# A nanobody interface with a SnoaL-like protein

The target is a SnoaL-like domain-containing protein from Nocardiopsis. The site is a mostly helical surface that includes a nearby loop and part of a strand.

Target sequence: MGYPAERQRDLTVSALASTIGREHIRLSYEYLNRRDVEGYASLVDPVARFRGPGPRLARGPQAAAELLIGLLPETSTHTLHRIVIEDDQAAVSGTLTTADSTGHDFVDFFSISDHGLLLSWRRFLSA

Starting nanobody (VHH): EVQLVESGGGLVQTGDSLRLSCAASGSTSSIRLWAWFRQAPGKQRELVARVIGSENIAYADFAKVRFTISRDTAKQTVYLQMSSLRPEDTAVYYCAVFGGNTEYWGQGTQVTVSS

Predicted starting complex, target first:
């Protein structure tokens, strides 16, 4: 048996994309924690634009993965608290814990393609 | 409309292997992504693995070493090869396909791994 009530709602364009998009978002943090560039790139849309600090903008899957992994402090780990998705937009809150057990709260914003791939990313950190 | 027919589930022992199959028929030209999900009793459905096209593969952490997803594009079929099965892999495994802002799900196939 499949997903009875969800199948009817999944006829809406946005609701269908968010099913697989949510799973791609969860996986993306698993890949970041492992520093898996190829794994991360497999979740990113070919026309993605990821915005890093300052003037940095990564275009496409490989560059996006390299940007995000390159920003990580050594031996840091993401723990997710909340994923909120509306239509093709998502917000993720969580904590980035470094090797000394210091936690840095973050919020990431994504947009998601029709196939649930990540199209854009921007991170906001607590002061 | 797409129809999915799953097969290959069953009762096996710890350490065994199983191969799940899912054949898609109907209006398959819009399908871009093939996936396996699973749902254990009392747990939420979780992604196991998915493939976009023929070579863009992603796995959940628990599956990365022990499971392999593959496609036969001529048969419009996706497979999940599961090896070194453990009791915690016991679940209903669902095939799903995605494309054009639509998704279709199979009825699920039970995999039970005894100790």
């Amino acid at each position: 048996m499949g997903y009875p009530a969800e199948r009817q709602r999944d006829l809406t364009v946005s609701a269908l994309a968010s099913t697989i998009g949510r799973e791609h978002i969860r996986l993306s943090y698993e890949y970041l924690n492992r520093r898996d560039v190829e794994g991360y790139a497999s979740l990113v849309d070919p026309v993605a634009r990821f915005r890093g600090p300052g003037p940095r903008l990564a275009r496409g899957p490989q560059a996006a993965a390299e940007l995000l992994i390159g920003l990580l402090p050594e031996t840091s780990t993401h723990t997710l608290h909340r994923i909120v998705i509306e239509d093709d937009q998502a917000a993720v809150s969580g904590t980035l814990t470094t090797a000394d057990s210091t936690g840095h709260d973050f919020v990431d914003f994504f947009s998601i393609s029709d196939h649930g791939l990540l199209l854009s990313w921007r991170r906001f950190l607590s002061a | 409309e797409v129809q999915l027919v799953e097969s290959g589930g069953g009762l096996v022992q710890t350490g065994d292997s199983l191969r799940l199959s899912c054949a898609a028929s109907g209006s398959t030209s819009s399908i871009r992504l093939w996936a396996w999900f699973r749902q254990a009793p009392g747990k939420q459905r979780e992604l196991v693995a998915r493939v976009i096209g023929s070579e863009n593969i992603a796995y959940a952490d628990f599956a990365k070493v022990r499971f392999t997803i593959s496609r036969d594009t001529a048969k419009q079929t996706v497979y999940l090869q599961m090896s070194s099965l453990r009791p915690e892999d016991t679940a209903v495994y669902y095939c799903a396909v995605f494309g054009g802002n639509t998704e279709y799900w199979g009825q699920g196939t039970q995999v039970t791994v005894s100790s």

All structures and outcomes here come from computational prediction, and none has been checked by experiment. Numbering runs sequentially along each chain, without an antibody scheme.

Initially, the binder's CDR1 loop rests against target Ile20 and His115, CDR2 reaches His24, Ser42 and Leu117, and CDR3 meets Val13, Thr19 and Ile20. Each candidate edits the best design so far and is compared with it.

## The flanks of CDR3 and CDR2

What does lysine in place of Glu103 do to binding?

Result: Predicted binding is greatly reduced. The glutamate lies against target Thr19 and hydrogen-bonds to it, whereas the lysine candidate cannot be placed reliably. Lysine reverses the charge and its side chain cannot accept a hydrogen bond, either of which could matter.

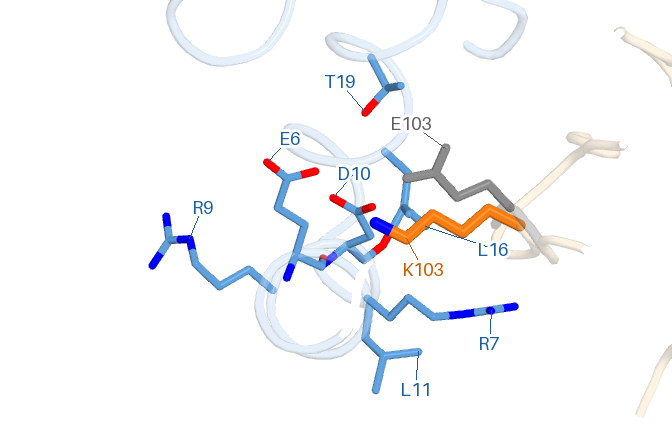
Lysine in place of Glu103 is overlaid near target Leu16 and Thr19, with the old side chain gray, the new one orange and target residues blue. Each close-up shows one of several predicted models, with close polar atoms joined by dashes; the text follows the consensus of the predictions, so the two can differ.

How does valine in place of Ala58 rate?

Result: Highly beneficial, the prediction says, and the edit is kept. Both residues only graze target Leu27, Tyr31, Ser42 and Leu43, so local contacts do not explain the gain. The binder shifts, however: its Leu33, Phe37 and Leu47 gain packing against target His115, Thr19 and Ile20, respectively. That may outweigh losses that include binder Tyr59's backbone hydrogen bond to target Tyr31 and binder Lys64's salt bridge to target Asp36.

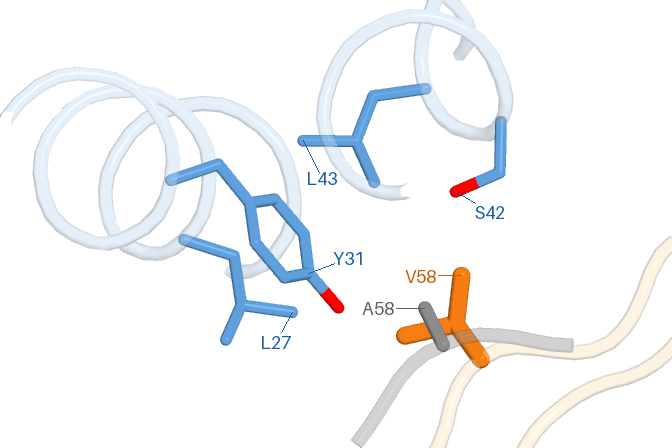
Valine in place of Ala58 is shown with target Leu27, Tyr31, Ser42 and Leu43.

Do tyrosine in place of Asn56 and asparagine in place of Thr102 strengthen or weaken binding?

Result: They are predicted to weaken it sharply. The original residues only brush target Ser42 and Asp114, respectively, yet the candidate has no dependable pose. Such light contacts do not explain the loss.

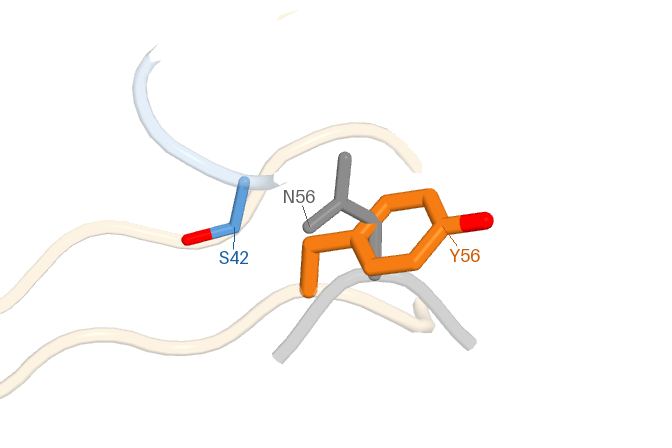
Tyrosine in place of Asn56 is shown with target Ser42.

## Binder Glu103 and the CDR loops

Do serine in place of Ile52 and tyrosine in place of Glu103 improve the fit?

Result: No, modelled binding becomes far worse, with no clear docking position. Ile52 normally packs against target Leu117, a hydrophobic contact that small, polar serine would probably lose. The glutamate that bonds to target Thr19 goes too, so the blame cannot be assigned.

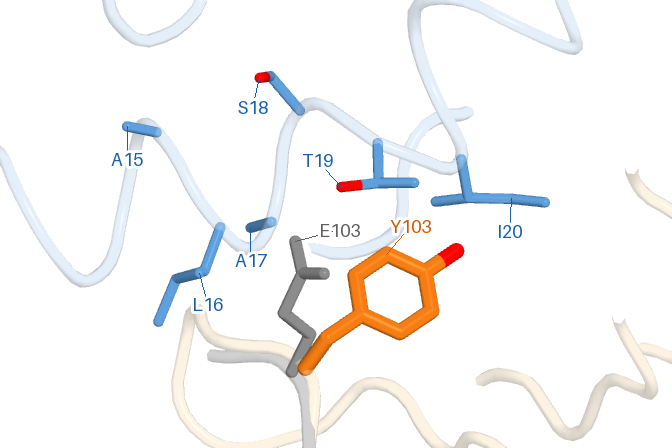
Tyrosine in place of Glu103 is overlaid near target Leu16, Thr19 and Ile20.

Do glycine in place of Asn101 and proline in place of Glu103 improve or worsen binding?

Result: They greatly worsen predicted binding, leaving the pose uncertain. In the best design so far, Asn101 rests on target Asp114 and their backbones share a hydrogen bond. Flexible glycine may loosen that pairing, while proline restricts the backbone and cannot replace glutamate's bond to target Thr19.

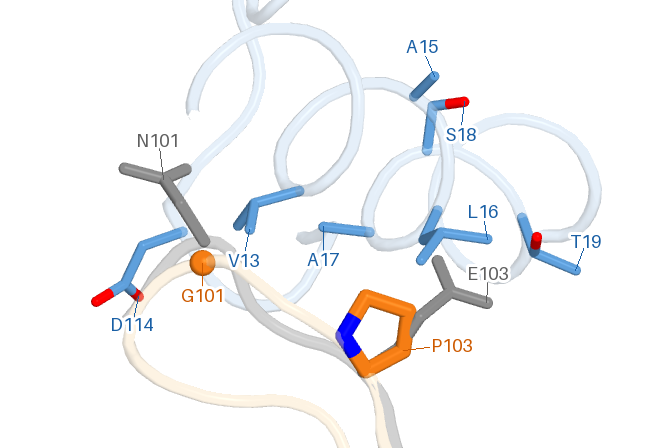
Glycine in place of Asn101 and proline in place of Glu103 are overlaid near target Thr19 and Asp114.

What follows from tyrosine in place of Arg50 and valine in place of Glu103?

Result: Computed binding falls steeply, and no trustworthy pose emerges. Arg50 hydrogen-bonds to both target His24 and the backbone of Ser42, a span that tyrosine's single hydroxyl may struggle to cover. Valine's side chain has no polar group to offer target Thr19.

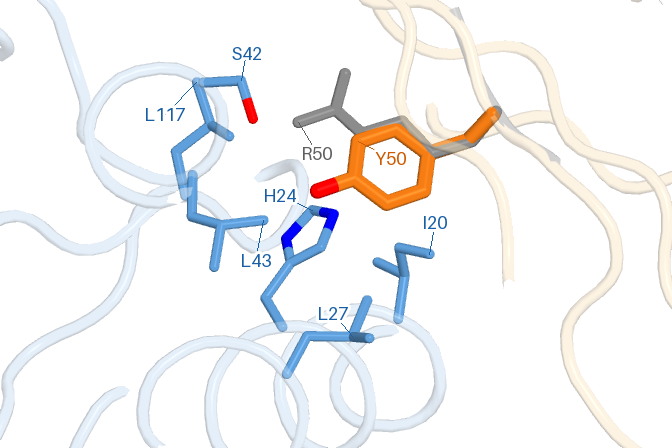
Tyrosine in place of Arg50 is overlaid near target His24 and Ser42.

How do asparagine in place of Gly100 and glycine in place of Glu103 rate?

Result: Very harmful, by prediction. Gly100's backbone bond to target Asp114 and Glu103's bond to target Thr19 give way to glancing contacts. The binder shifts, bringing its Phe98 and Trp105 against target Leu16, but this packing apparently cannot compensate.

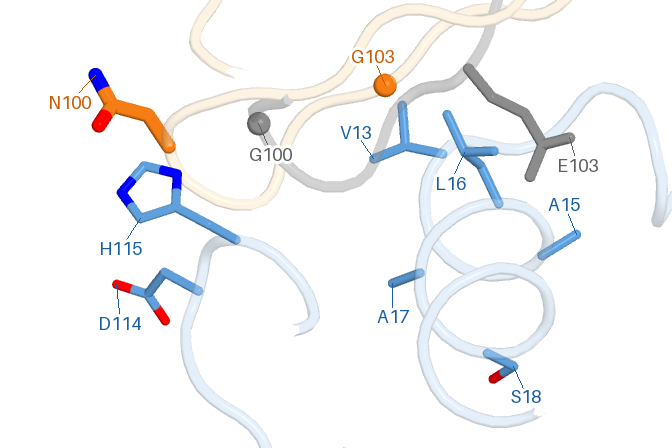
Asparagine in place of Gly100 and glycine in place of Glu103 appear with target Val13, Leu16 and His115.

Does tryptophan in place of both Asn101 and Glu103 strengthen or weaken binding?

Result: It is expected to weaken binding severely. The polar residues that bond to target Asp114 and Thr19 become bulky aromatics, and the binder finds no convincing position. Crowding is one possible cause.

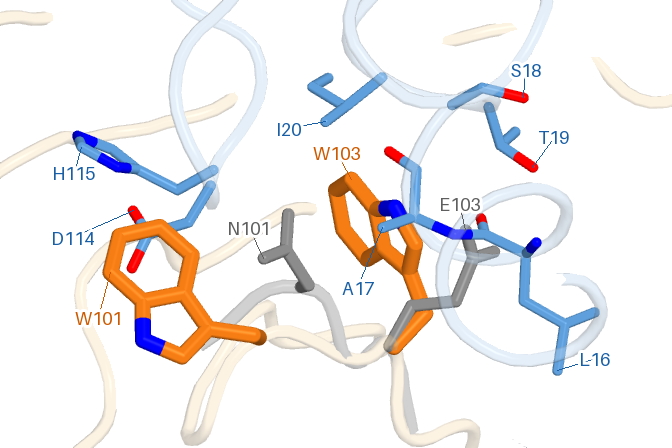
Tryptophans in place of Asn101 and Glu103 are overlaid near target Thr19 and Asp114.

## The patch around target His115

Does tyrosine in place of Phe98 improve complementarity?

Result: No, predicted binding is much worse, and the pose is unresolved. Phe98 nestles against target Ile20 and His115. Tyrosine adds only a hydroxyl, which suggests that this spot lacks either the room or a hydrogen-bond partner for it.

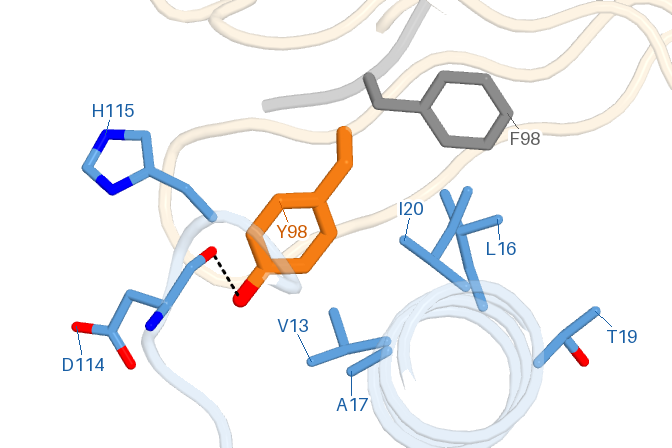
Tyrosine in place of Phe98 is shown with target Ile20 and His115.

Do tyrosine in place of Arg32 and alanine in place of Gly99 help or hurt?

Result: They hurt modelled binding badly. Tyr32 keeps arginine's packing on target His115 and adds a hydrogen bond, while Ala99 loses glycine's faint contact with target Asp114 and His115. The pose shifts, and binder Gly100 and Asn101 lose their backbone bonds to Asp114. Alanine may distort CDR3, though neither edit is tested alone.

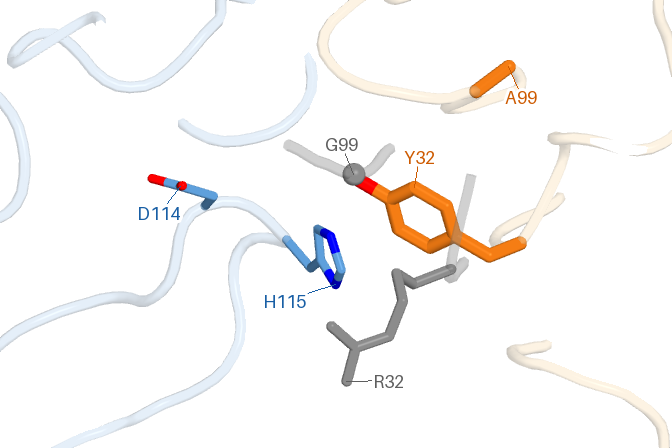
Tyrosine in place of Arg32 and alanine in place of Gly99 appear with target Asp114 and His115.

What is the effect of phenylalanine in place of Arg32 and asparagine in place of Ser54?

Result: Predicted binding is enhanced, and both edits carry forward. Phe32 retains the contact with target His115 and also reaches Leu117, a natural partner for a nonpolar ring. Binder Gly100 now bonds through its backbone to His115 and to the backbone of target Asp114, although binder Leu33 and Phe98 stop packing on His115. Position 54 makes no lasting contact before or after, so Phe32 is the likelier contributor, but its effect is not isolated.

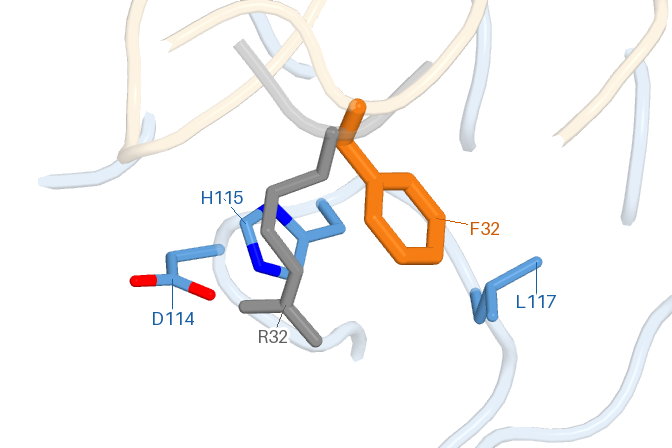
Phenylalanine in place of Arg32 is shown with target Asp114, His115 and Leu117.

## CDR3 opposite target Leu16 and Thr19

How does arginine in place of Glu103 rate?

Result: Very harmful to computed binding. Glu103 now leans on target Leu16 as well as bonding to Thr19, while the arginine candidate has no reliable placement. As with lysine, a positively charged hydrogen-bond donor seems a poor substitute for a carboxylate.

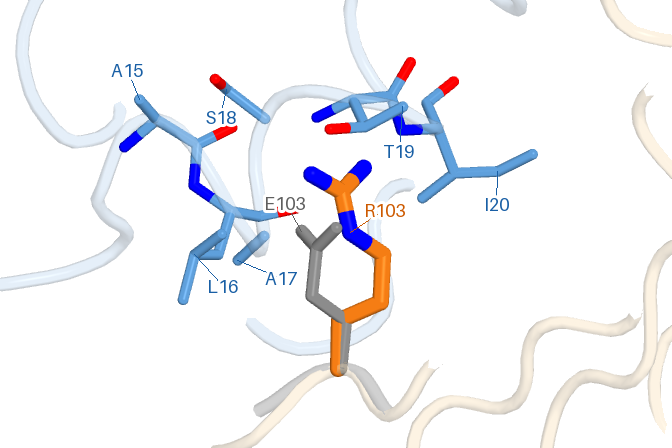
Arginine in place of Glu103 is overlaid near target Leu16 and Thr19.

Does tyrosine in place of Glu103, on its own, strengthen or weaken binding?

Result: It is predicted to weaken it greatly, with no credible pose. An uncharged ring apparently cannot replace glutamate against target Leu16 and Thr19 either, so positive charge is unlikely to be the whole problem at this position.

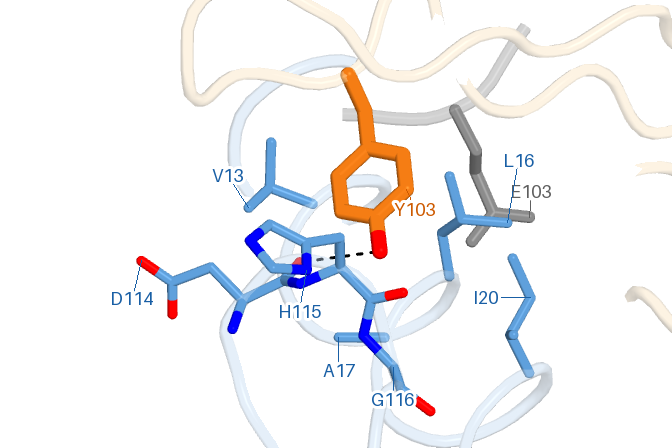
Tyrosine in place of Glu103 is shown with target Leu16, Ile20 and Asp114.

Do leucine in place of Gly100 and aspartate in place of Glu103 improve the fit?

Result: No, predicted binding worsens, and the binder docks differently. Position 100 trades its backbone bonds to target Asp114 and His115 for packing on residues including Phe109, Phe110 and Trp121. Position 103 leaves target Leu16 and Thr19 for a salt bridge with Arg122. Keeping the negative charge does not preserve the pose in this pairing.

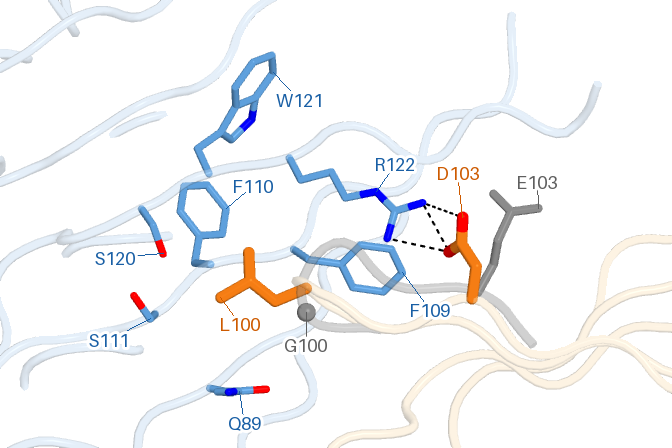
Leucine in place of Gly100 and aspartate in place of Glu103 appear in an overlay with target Phe109, Trp121 and Arg122.

## The contacts at target His24 and Asp114

Does histidine in place of Arg50 improve or worsen binding?

Result: It sharply worsens expected binding and leaves the placement in doubt. Histidine can form hydrogen bonds, but is probably too short to link target His24 and the Ser42 backbone as arginine does.

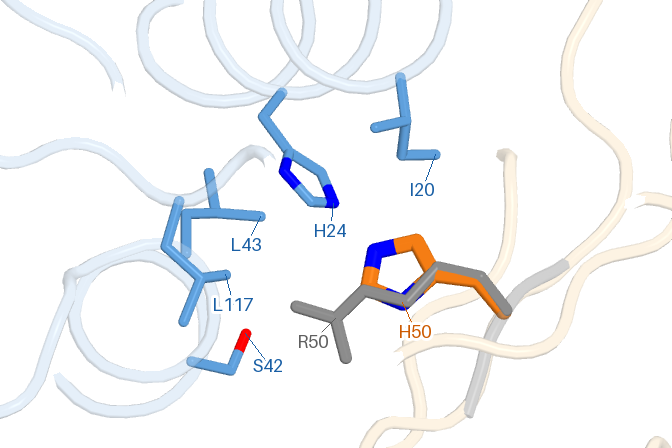
Histidine in place of Arg50 is overlaid near target His24 and Ser42.

What does phenylalanine in place of Asn101 do to binding?

Result: Modelled binding is greatly reduced. The ring still packs against target Val13 and Asp114, but the backbone hydrogen bond with Asp114 disappears. The larger side chain may pull the two main chains out of alignment.

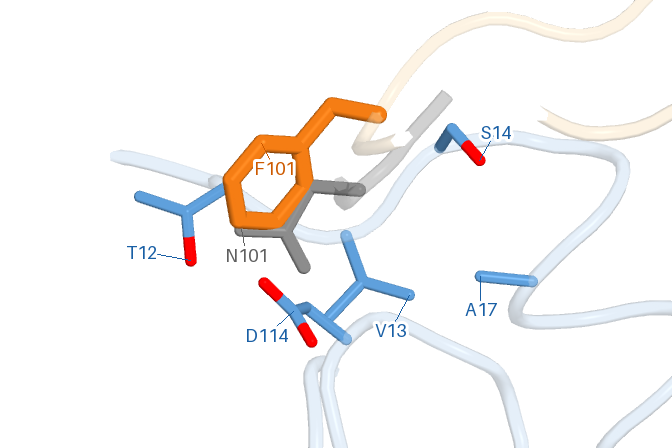
Phenylalanine in place of Asn101 is shown with target Val13 and Asp114.

How does isoleucine in place of Arg50 rate?

Result: Harmful, according to the prediction. The binder adopts another pose, with Ile50 against target Val107. A hydrocarbon side chain cannot reproduce arginine's bonds to target His24 and Ser42, which may help hold the original orientation.

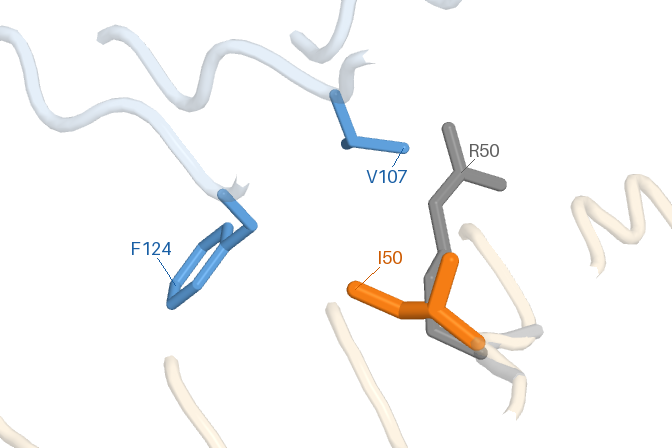
Isoleucine in place of Arg50 appears in an overlay with target Val107 and Phe124.

Does glycine in place of both Asn101 and Glu103 strengthen or weaken binding?

Result: It is predicted to weaken it severely. The glycines only skim target Asp114 and Leu16, and the bond to Thr19 vanishes, along with the backbone pairing of binder positions 100 and 101 with Asp114. In the shifted pose, new packing by binder Phe98 and Trp105 again seems insufficient.

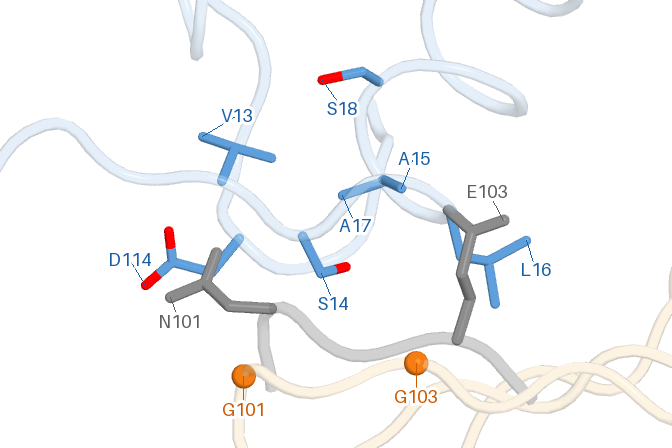
Glycines in place of Asn101 and Glu103 appear with target Val13, Leu16 and Asp114.

## The whole interface

The best design overall carries valine in place of Ala58, phenylalanine in place of Arg32 and asparagine in place of Ser54. Its predicted binding is far better than the starting design's, and its interface is modelled with confidence.

Final sequence: EVQLVESGGGLVQTGDSLRLSCAASGSTSSIFLWAWFRQAPGKQRELVARVIGNENIVYADFAKVRFTISRDTAKQTVYLQMSSLRPEDTAVYYCAVFGGNTEYWGQGTQVTVSS

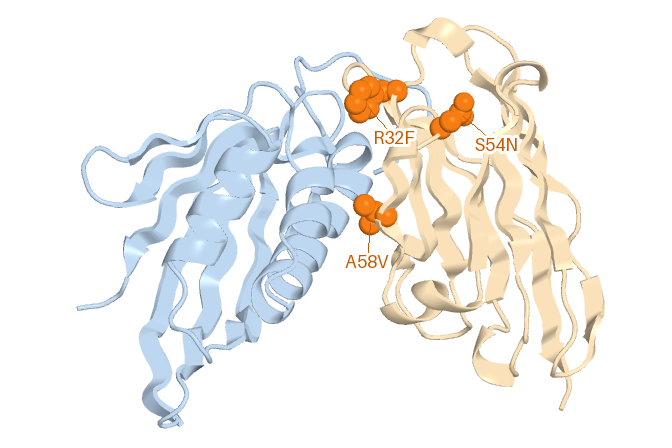
The final complex shows the target in pale blue and the binder in pale orange, with the changed side chains as orange spheres.

The predictions favor a binder that keeps its polar anchors: glutamate at 103 for target Thr19, and arginine at 50 for target His24 and Ser42. They also favor Gly100 and Asn101, whose backbones pair with target Asp114, although the evidence for Gly100 comes only from combined edits.

Around those anchors, they favor nonpolar side chains: Phe98 against target Ile20, Val58 against target Leu43 in the final model, and probably Phe32 against target His115 and Leu117. They argue against replacing either charged anchor, adding a hydroxyl to Phe98, or putting a bulky ring at 101. In these candidates, extra packing does not make up for the predicted cost of losing CDR3's hydrogen bonds.